# Substitutions in a minibinder for a putative alkaline-shock protein

The target is a putative alkaline-shock protein from the Bacillus cereus group.

Target sequence: MEINSNHGKIEVTEDVIAQMAGNIVMSIPGIVGMVSVKRIKDGVAELLKREQYQKGIVILKNEDGIDLRLHVVMVSGMRLVDIAANVQNQVYEQMGQFGLQINQVHVCIEGIQIQG

Starting binder: MMKYFKGLFEDGYLVMAEYNEDGEPTRLFILNDKDEIIKEKEYPAGEFEDEDELLEAMEELLKELQ

Modelled complex:
Amino acid sequence: MEINSNHGKIEVTEDVIAQMAGNIVMSIPGIVGMVSVKRIKDGVAELLKREQYQKGIVILKNEDGIDLRLHVVMVSGMRLVDIAANVQNQVYEQMGQFGLQINQVHVCIEGIQIQG
Amino acid sequence: MMKYFKGLFEDGYLVMAEYNEDGEPTRLFILNDKDEIIKEKEYPAGEFEDEDELLEAMEELLKELQ
């Protein structure tokens, strides 16, 4: 994906896009971690390490830019809708500031960490 | 301890699918901005063949609010 700057074009790979989005997601209170989109249905969600965040992010290219789908685990005890909205807003805003044309940010919850 | 859910955040609502012990989604519900359940629907185990069918049902449930 190319972005324009006042000095020309910058080529941004999908791995960089995914890593940027993942770093933003992990900065948001209430996010436990990210999980792989290729999860096998075995009843276990394995949290991704920082170098693996791209496995929990789907990048969809369309006419107006890109859509991001983020696969996360949230903590119980915080308002889940607030966490989700914050993820969506922060990813959209911060990546847009880097010049990426973000159309939609989809937040997909894959699990809730429950405190005993 | 982690419990399996599938959630979609759309239009200010969180649409959730709760998985049973066998790893099958059997309950869909929608949370408003106060984390209150404003709509829910139960399904028999095996109702959804794949994730795409589940996601369609979740989006359909959301459309019923509008």
């Amino acid at each position: 994906m190319e972005i324009n700057s006042n000095h020309g074009k910058i080529e941004v790979t999908e791995d960089v896009i995914a890593q940027m989005a993942g770093n933003i997601v992990m900065s948001i209170p209430g996010i436990v971690g990210m999980v792989s989109v290729k999860r096998i249905k075995d009843g276990v969600a394995e949290l991704l390490k920082r170098e693996q965040y791209q496995k929990g992010i789907v990048i969809l290219k369309n006419e107006d830019g890109i859509d991001l789908r983020l696969h996360v685990v949230m903590v119980s005890g915080m308002r889940l809708v607030d966490i989700a909205a914050n993820v969506q807003n922060q990813v959209y805003e911060q990546m847009g500031q880097f010049g990426l044309q973000i159309n939609q940010v989809h937040v997909c919850i894959e699990g809730i960490q429950i405190q005993g | 301890m982690m419990k399996y859910f599938k959630g979609l955040f759309e239009d200010g609502y969180l649409v959730m699918a709760e998985y049973n012990e066998d790893g099958e989604p059997t309950r869909l519900f929608i949370l408003n901005d106060k984390d209150e359940i404003i709509k829910e629907k139960e399904y028999p185990a095996g109702e959804f063949e794949d994730e795409d069918e589940l996601l369609e049902a979740m989006e359909e449930l959301l459309k019923e609010l509008q």

All structures and outcomes are computed, with each effect drawn from comparing modelled interfaces rather than from measurement.

## Phe9Leu, Leu14Arg and Asp35Gln

In the binder's first strand, Phe9 packs on target Val81, Ala84, Ala85 and Gln88 and forms a backbone hydrogen bond with Val107. Second-strand Leu14 touches target Leu80 and Ile109, while loop residue Asp35 rests on Arg79 and Leu80 and hydrogen-bonds to the Leu80 and Val81 backbone. What follows from replacing all three?

Predicted affinity decreases, so the starting design remains the incumbent, the best so far. The variant has no reliable pose. Arginine's charge may suit the hydrophobic patch poorly, but its effect is not isolated.

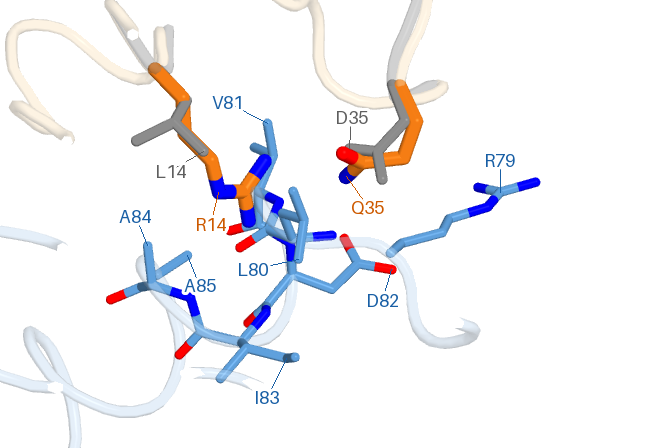
Asp35Gln and Leu14Arg laid onto the earlier pose near target Arg79 to Ala85, with old side chains gray, new ones orange and target residues blue. The close-ups each come from a single predicted structure, whose polar contacts are dashed; some don't hold up in repeat predictions, and the text doesn't count them.

## Phe5Tyr

First-strand Phe5 lies against target Ile112. What does adding a hydroxyl do?

The substitution is predicted to be beneficial and is carried forward. Tyr5 keeps the packing and gains a backbone hydrogen bond with target Glu110, which also no longer lies close to the like-charged binder Glu51. The benefit may come from a better-seated strand rather than the hydroxyl itself.

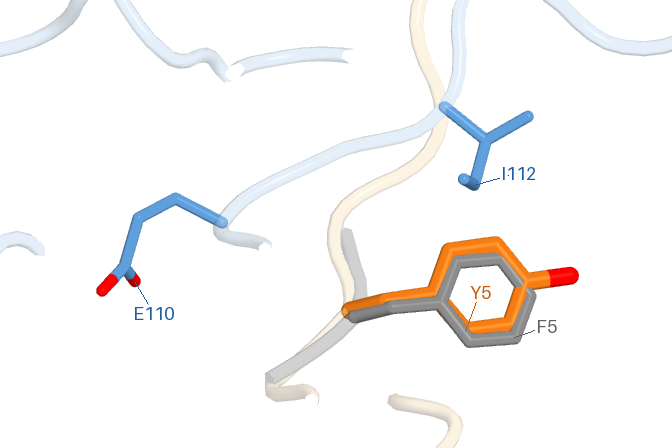
Phe5Tyr beside target Glu110 and Ile112.

## Gly7Asn

Gly7, in the same strand, pairs its backbone with target Ile109. How does a side chain here affect the design?

Predicted binding is much weaker, and the incumbent stays. This single substitution leaves the binder without a dependable placement, suggesting that the paired strands have little room for a side chain here.

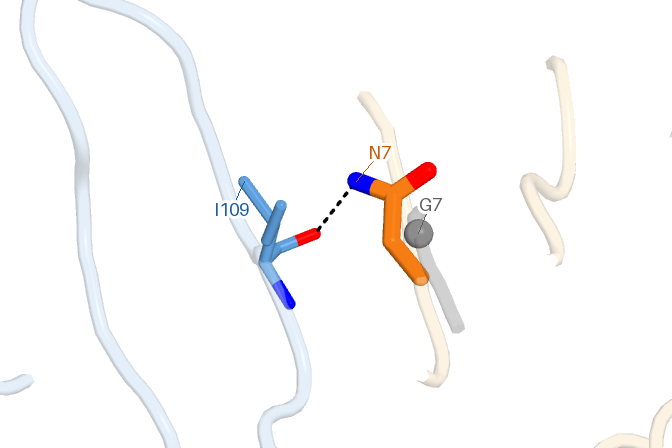
Gly7Asn beside target Ile109.

## Tyr4Ser, Gly7Tyr and Met16Gly

Binder Tyr4 packs on target Gly43 and Glu110, Gly7 bonds to Ile109, and second-strand Met16 grazes Ile109. What happens when two side chains shrink and one grows?

The variant is a poorer predicted binder and is dropped. Its pose is uncertain. Crowding at position 7 would fit the asparagine result, although the two truncations may contribute.

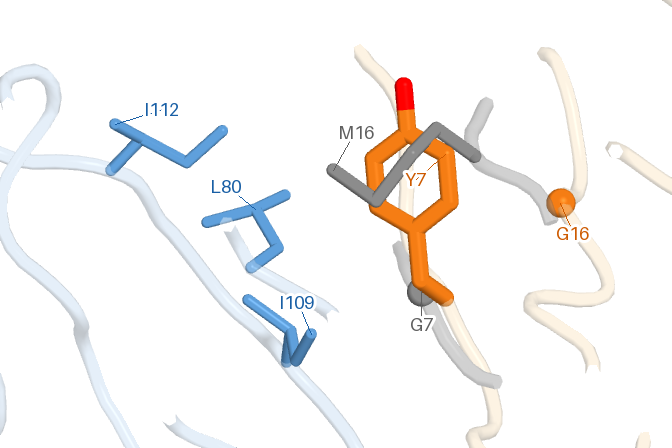
Gly7Tyr and Met16Gly near target Leu80, Ile109 and Ile112.

## Lys3His, Lys6Leu and Asp35Gly

Binder Lys3 pairs its backbone with target Ile112, Lys6 forms a salt bridge with Glu110, and Asp35 bonds to the Leu80 and Val81 backbone. How does the design fare with these three replaced?

Predicted affinity is far lower, leaving the incumbent in place. No trustworthy complex emerges. Leucine cannot form the salt bridge and glycine has no side chain to accept hydrogen bonds, and either loss could matter.

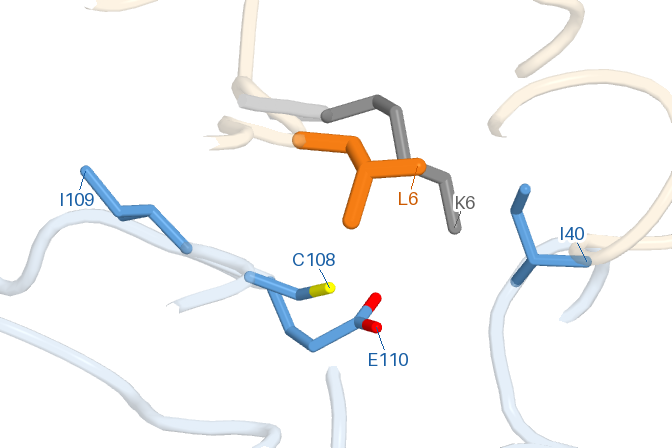
Lys6Leu near target Ile40, Cys108, Ile109 and Glu110.

## Met1Arg, Leu14Tyr and Lys34Arg

The binder's Met1 forms a backbone hydrogen bond with target Ile114, Leu14 packs on Leu80 and Ile109, and loop residue Lys34 brushes Arg79. What is the effect of these larger side chains?

The combination is predicted to be strongly deleterious and is discarded. The binder's position cannot be assigned with confidence. Tyrosine may be too bulky or polar for the leucine's site, though the arginines cannot be excluded.

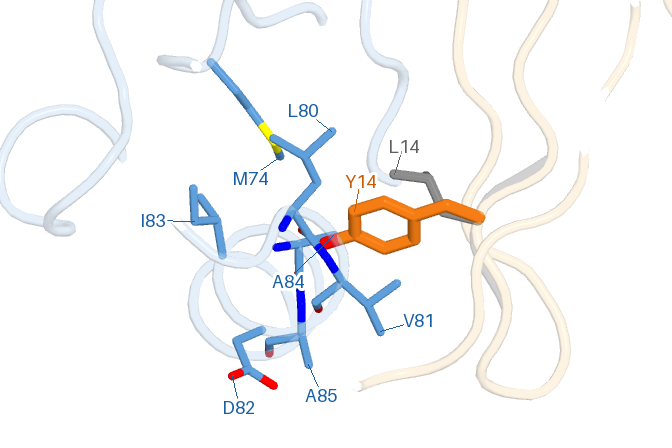
Leu14Tyr laid onto the earlier pose near target Met74 and Leu80 to Ala85.

## Phe9Trp, Leu14Phe and Lys34His

Binder Phe9 covers the target helix around Ala84, Leu14 meets Leu80 and Ile109, and Lys34 lightly touches Arg79. What do three new rings bring?

Predicted affinity decreases sharply, and the incumbent holds. The model finds no convincing pose. Positions 9 and 14 stay hydrophobic, so overfilling their shared patch is a plausible explanation.

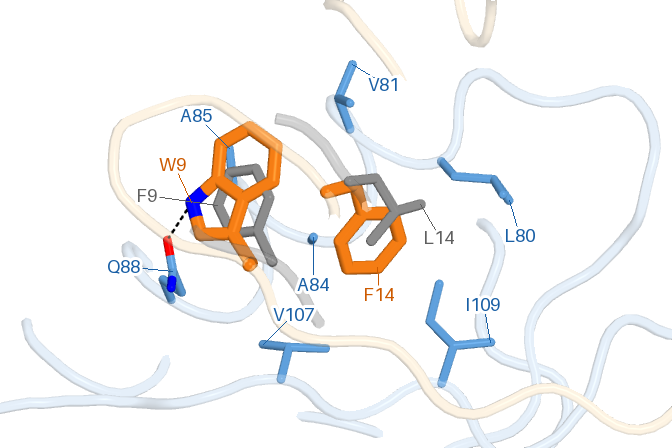
Phe9Trp and Leu14Phe near target Leu80, Val81, Ala84, Ala85, Gln88 and Ile109.

## Tyr5Ser, Phe9Met and Asn32Trp

Binder Tyr5 packs on target Ile112 and bonds to Glu110, Phe9 spans the helix from Val81 to Gln88, and loop residue Asn32 skims Val81. What comes of trading two strand rings for one in the loop?

Predicted binding is weaker, so the variant is set aside. Ser5 touches target Gly111 but loses both earlier contacts, Met9 no longer packs on Gln88, and Trp32 still only skims Val81. Binder Lys34 also moves against the like-charged Arg79. Lost aromatic packing probably contributes.

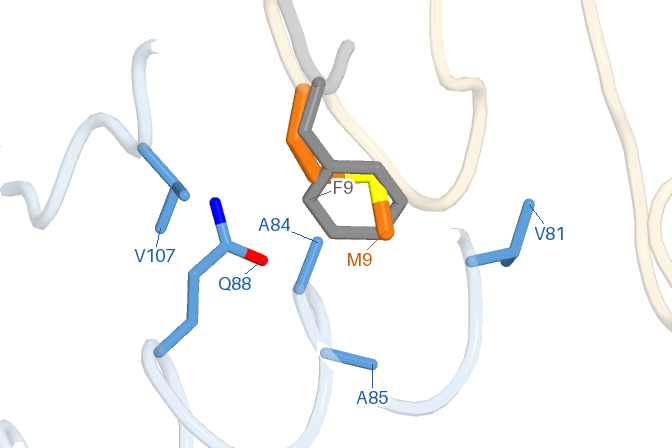
Phe9Met beside target Val81, Ala84, Ala85, Gln88 and Val107.

## Tyr4Arg, Phe9Ile and Asp35Phe

Binder Tyr4 touches target Gly43 and Glu110, Phe9 lies on the helix around Ala84, and Asp35 sits against Arg79 and Leu80. How does this combination compare with the incumbent?

It is a much poorer predicted binder and is not kept. With no reliable pose, the cause is unclear, though isoleucine lacks the ring's flat surface and phenylalanine cannot make aspartate's side-chain hydrogen bonds.

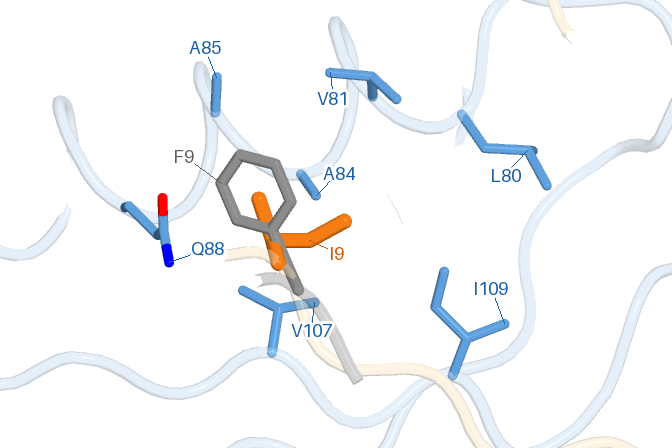
Phe9Ile near target Leu80, Val81, Ala84, Ala85, Gln88 and Ile109.

## Tyr4Arg

Binder Tyr4 still packs on target Gly43 and Glu110. What does arginine do on its own?

Predicted affinity increases greatly, making this variant the incumbent. Arg4 only lightly touches target Ile40, Gly43, Glu110 and Gly111, so packing hardly explains the gain; a positive charge near Glu110 may help. The previous variant's loss therefore probably arises from Phe9Ile, Asp35Phe or both.

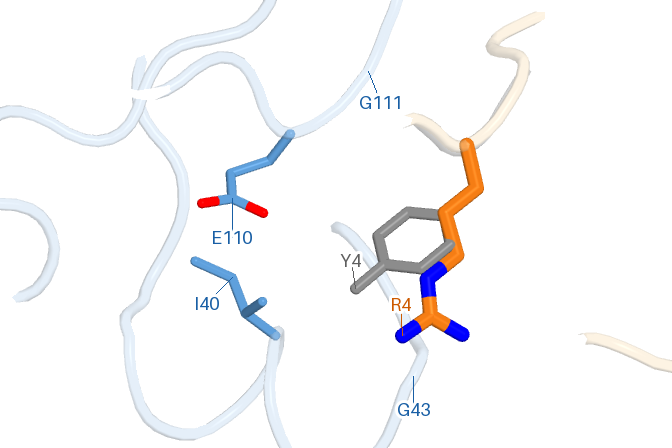
Tyr4Arg near target Ile40, Gly43, Glu110 and Gly111.

## Phe9Val, Asn32Trp and Asp33Met

Binder Phe9 now packs on target Ala84, Ala85 and Gln88. In the loop, Asn32 grazes target Val81, and Asp33 grazes Arg79, Val81 and Asp82. How do a smaller strand residue and a more hydrophobic loop fare?

Predicted binding is far weaker, and the incumbent is retained. Val9 makes only glancing contacts and loses the backbone bond to target Val107. Trp32 adds little, and Met33 has no persistent contact. Valine seems too short to reach the helix well, although it is not tested alone.

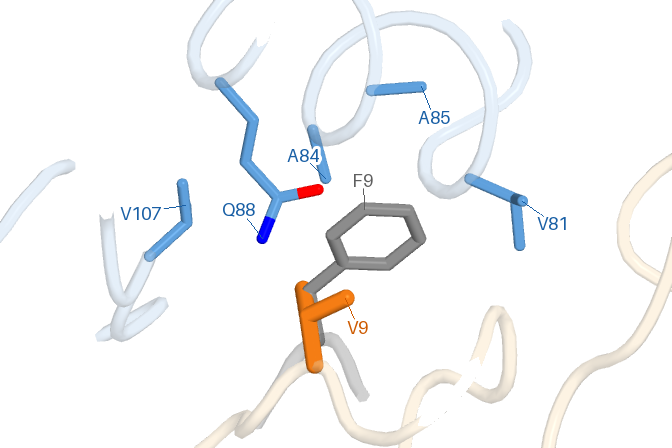
Phe9Val near target Val81, Ala84, Ala85, Gln88 and Val107.

## Tyr5Glu

Binder Tyr5 packs on target Ile112 and shares a backbone bond with Glu110. What does an acidic residue do here?

The substitution is predicted to be deleterious and is dropped. Glu5 still touches Ile112, but its backbone bond shifts to target Gly111. Binder Glu51 again approaches target Glu110, Met16 loses its packing on Ile109, and Asp35 loses its hold on Leu80. Despite a few new contacts elsewhere, this suggests that the ring helps seat the whole binder.

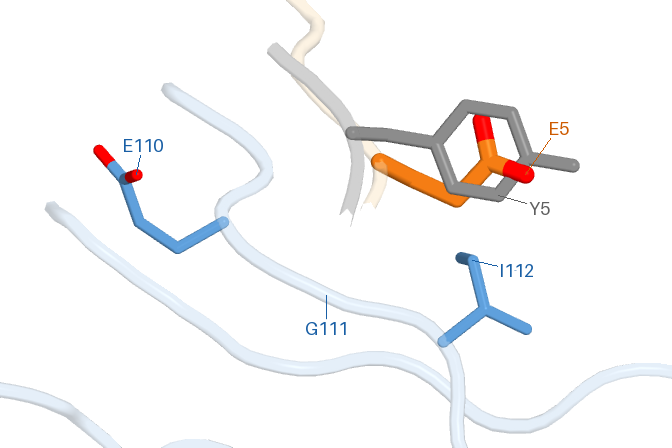
Tyr5Glu beside target Glu110, Gly111 and Ile112.

## Lys6Gln, Leu14Ile and Asp35Glu

Binder Lys6 forms the salt bridge with target Glu110, Leu14 packs on Leu80 and Ile109, and Asp35 bonds to the Leu80 and Val81 backbone. What do three fairly conservative substitutions achieve?

Predicted affinity is much lower, so the incumbent stands. The pose becomes unreliable. The lost charge at position 6, altered branching at 14 or extra length at 35 could each be responsible.

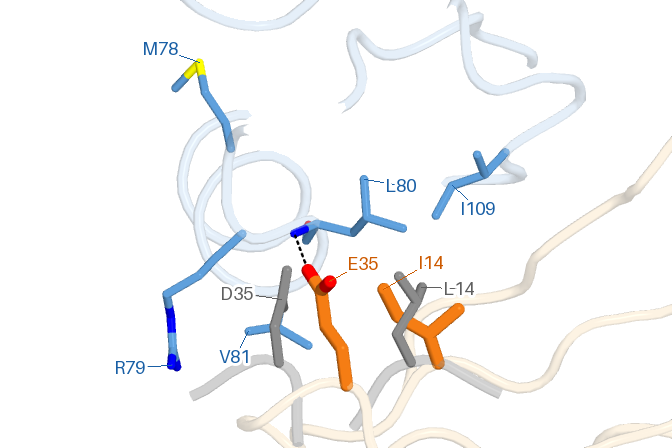
Asp35Glu and Leu14Ile near target Met78, Arg79, Leu80, Val81 and Ile109.

## Met1Ser, Ile38Val and Asp50Ser

Binder Met1 pairs its backbone with target Ile114, while fourth-strand Ile38 and loop residue Asp50 make no lasting target contact. What results from shrinking all three?

The variant is a better predicted binder and becomes the incumbent. Ser1 keeps the backbone bond, which needs no particular side chain, and Val38 and Ser50 remain off the interface. The contacts do not explain the gain or single out a substitution.

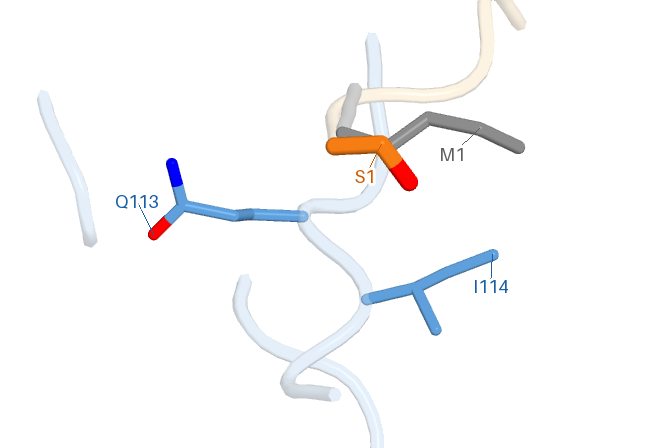
Met1Ser beside target Gln113 and Ile114.

## Arg4Thr, Phe9Leu and Asp33Lys

Binder Arg4 brushes target Ile40, Gly43, Glu110 and Gly111, Phe9 holds the helix and bonds to Val107, and Asp33 skims Arg79, Val81 and Asp82. What follows when the positive charge moves from strand to loop and the ring becomes leucine?

Predicted affinity decreases greatly, and none of these substitutions is kept. Thr4 no longer reaches target Ile40 or Gly43, and Leu9 loses both Gln88 and the Val107 bond. Lys33 keeps the same light contacts. The two shorter strand residues are the likeliest causes.

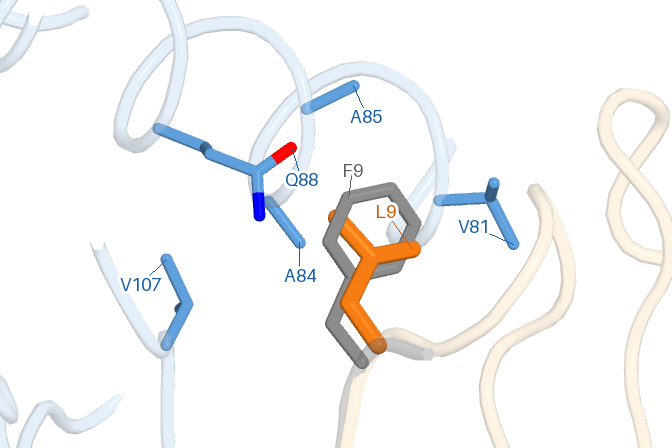
Phe9Leu near target Val81, Ala84, Ala85, Gln88 and Val107.

## Gly7Trp, Asp33Tyr and Asp35Val

Binder Gly7 pairs with target Ile109, Asp33 lies loosely near Arg79, Val81 and Asp82, and Asp35 bonds to the Leu80 and Val81 backbone. How does the interface respond to more hydrophobic residues?

The set is predicted to be highly deleterious, and the incumbent remains. No dependable pose is found. Tryptophan probably crowds a site that does not accommodate even asparagine, and valine cannot replace aspartate's polar contacts.

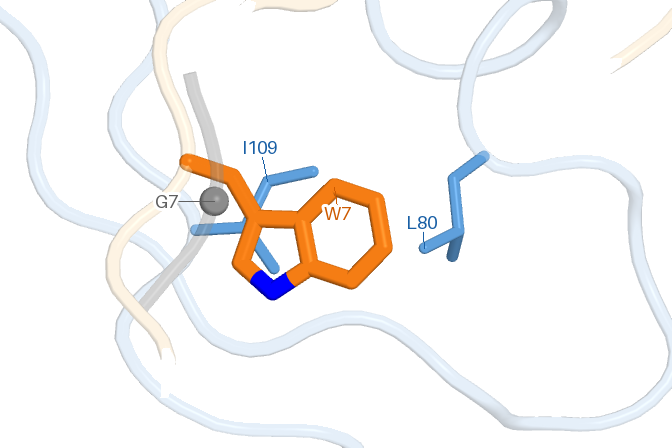
Gly7Trp near target Leu80 and Ile109.

## Met2Ile, Gly23Asn and Leu62Phe

First-strand Met2 packs on target Ala45 and Val73, whereas binder loop residue Gly23 and helix residue Leu62 have no steady target partner. What do these substitutions do together?

Predicted binding is stronger, and all three are carried forward. Ile2 gives up Ala45 but packs on target Leu47, Val73, Gly111 and Gln113. Asn23 grazes target Asp42 and Gly43, and Phe62 stays off the interface. Broader packing by the strand-favoring isoleucine may explain the gain, though no variant isolates it.

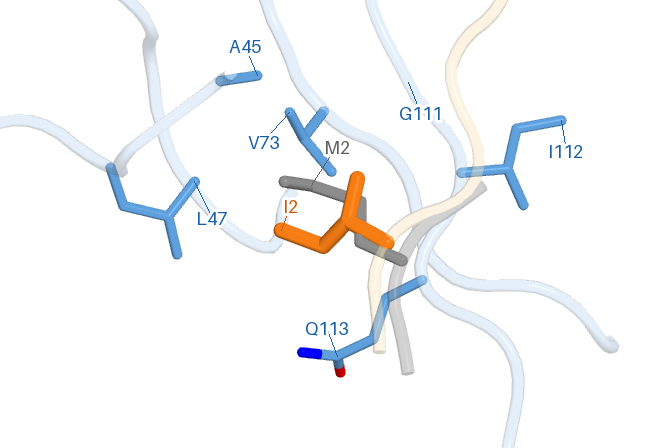
Met2Ile among target Ala45, Leu47, Val73, Gly111, Ile112 and Gln113.

## Leu8His

First-strand Leu8 only brushes target Val107 and Cys108. What does a more polar ring do here?

The substitution is predicted to be about neutral, and the incumbent is kept. His8 lightly touches the same residues and Ile109. Binder Tyr5 gains packing on target Gly111, while Lys6 loses packing on Glu110. The side chain at position 8 probably contributes little either way.

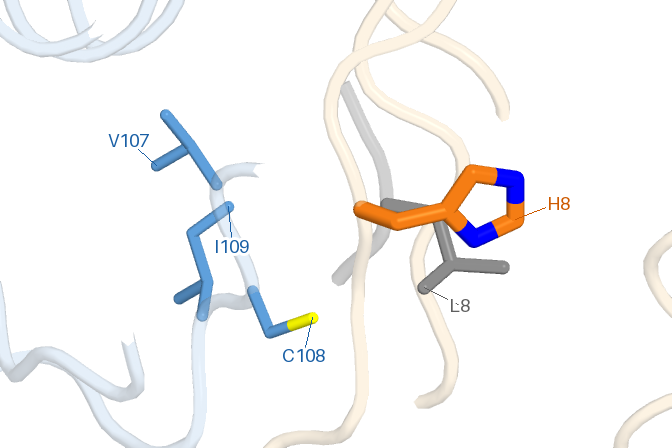
Leu8His beside target Val107, Cys108 and Ile109.

## What the predictions favor against this target

The overall best design carries Met1Ser, Met2Ile, Tyr4Arg, Phe5Tyr, Gly23Asn, Ile38Val, Asp50Ser and Leu62Phe. Its interface is modelled with confidence, and its predicted affinity is far higher than that of the start.

Final binder: SIKRYKGLFEDGYLVMAEYNEDNEPTRLFILNDKDEIVKEKEYPAGEFESEDELLEAMEELFKELQ

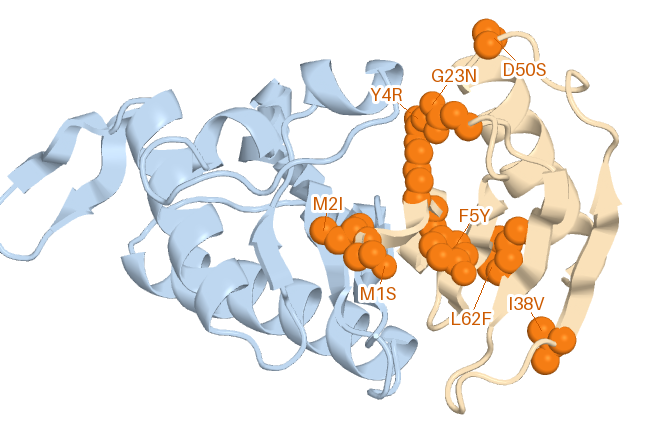
The final complex, with the target pale blue, the binder pale orange and side chains that differ from the start as orange spheres.

The predictions favor a binder strand running antiparallel to the target's, with backbone hydrogen bonds from binder positions 1, 3, 5, 7 and 9 to target Ile114, Ile112, Glu110, Ile109 and Val107. Single substitutions give the firmest guidance: arginine at 4, which in the final model hydrogen-bonds to the target Ile40 backbone; tyrosine at 5, over Ile112; and glycine at 7.

Other preferences rest on combined substitutions and are less certain. The models favor binder Ile2 against target Leu47 and Val73, Lys6 opposite Glu110, and Phe9 on Ala84, Ala85 and Gln88. They also favor binder Leu14 on target Leu80, Val81 and Ile109, with Met16 alongside, and the short, acidic Asp35 at the Leu80 and Val81 backbone. Binder positions 1 and 8 appear more tolerant.

The predictions argue against adding a side chain at position 7, placing an acid at 5, or removing the positive charges near target Glu110. They also discourage changing Phe9, Leu14 or Asp35, since every variant that does so, even conservatively, is a poorer predicted binder.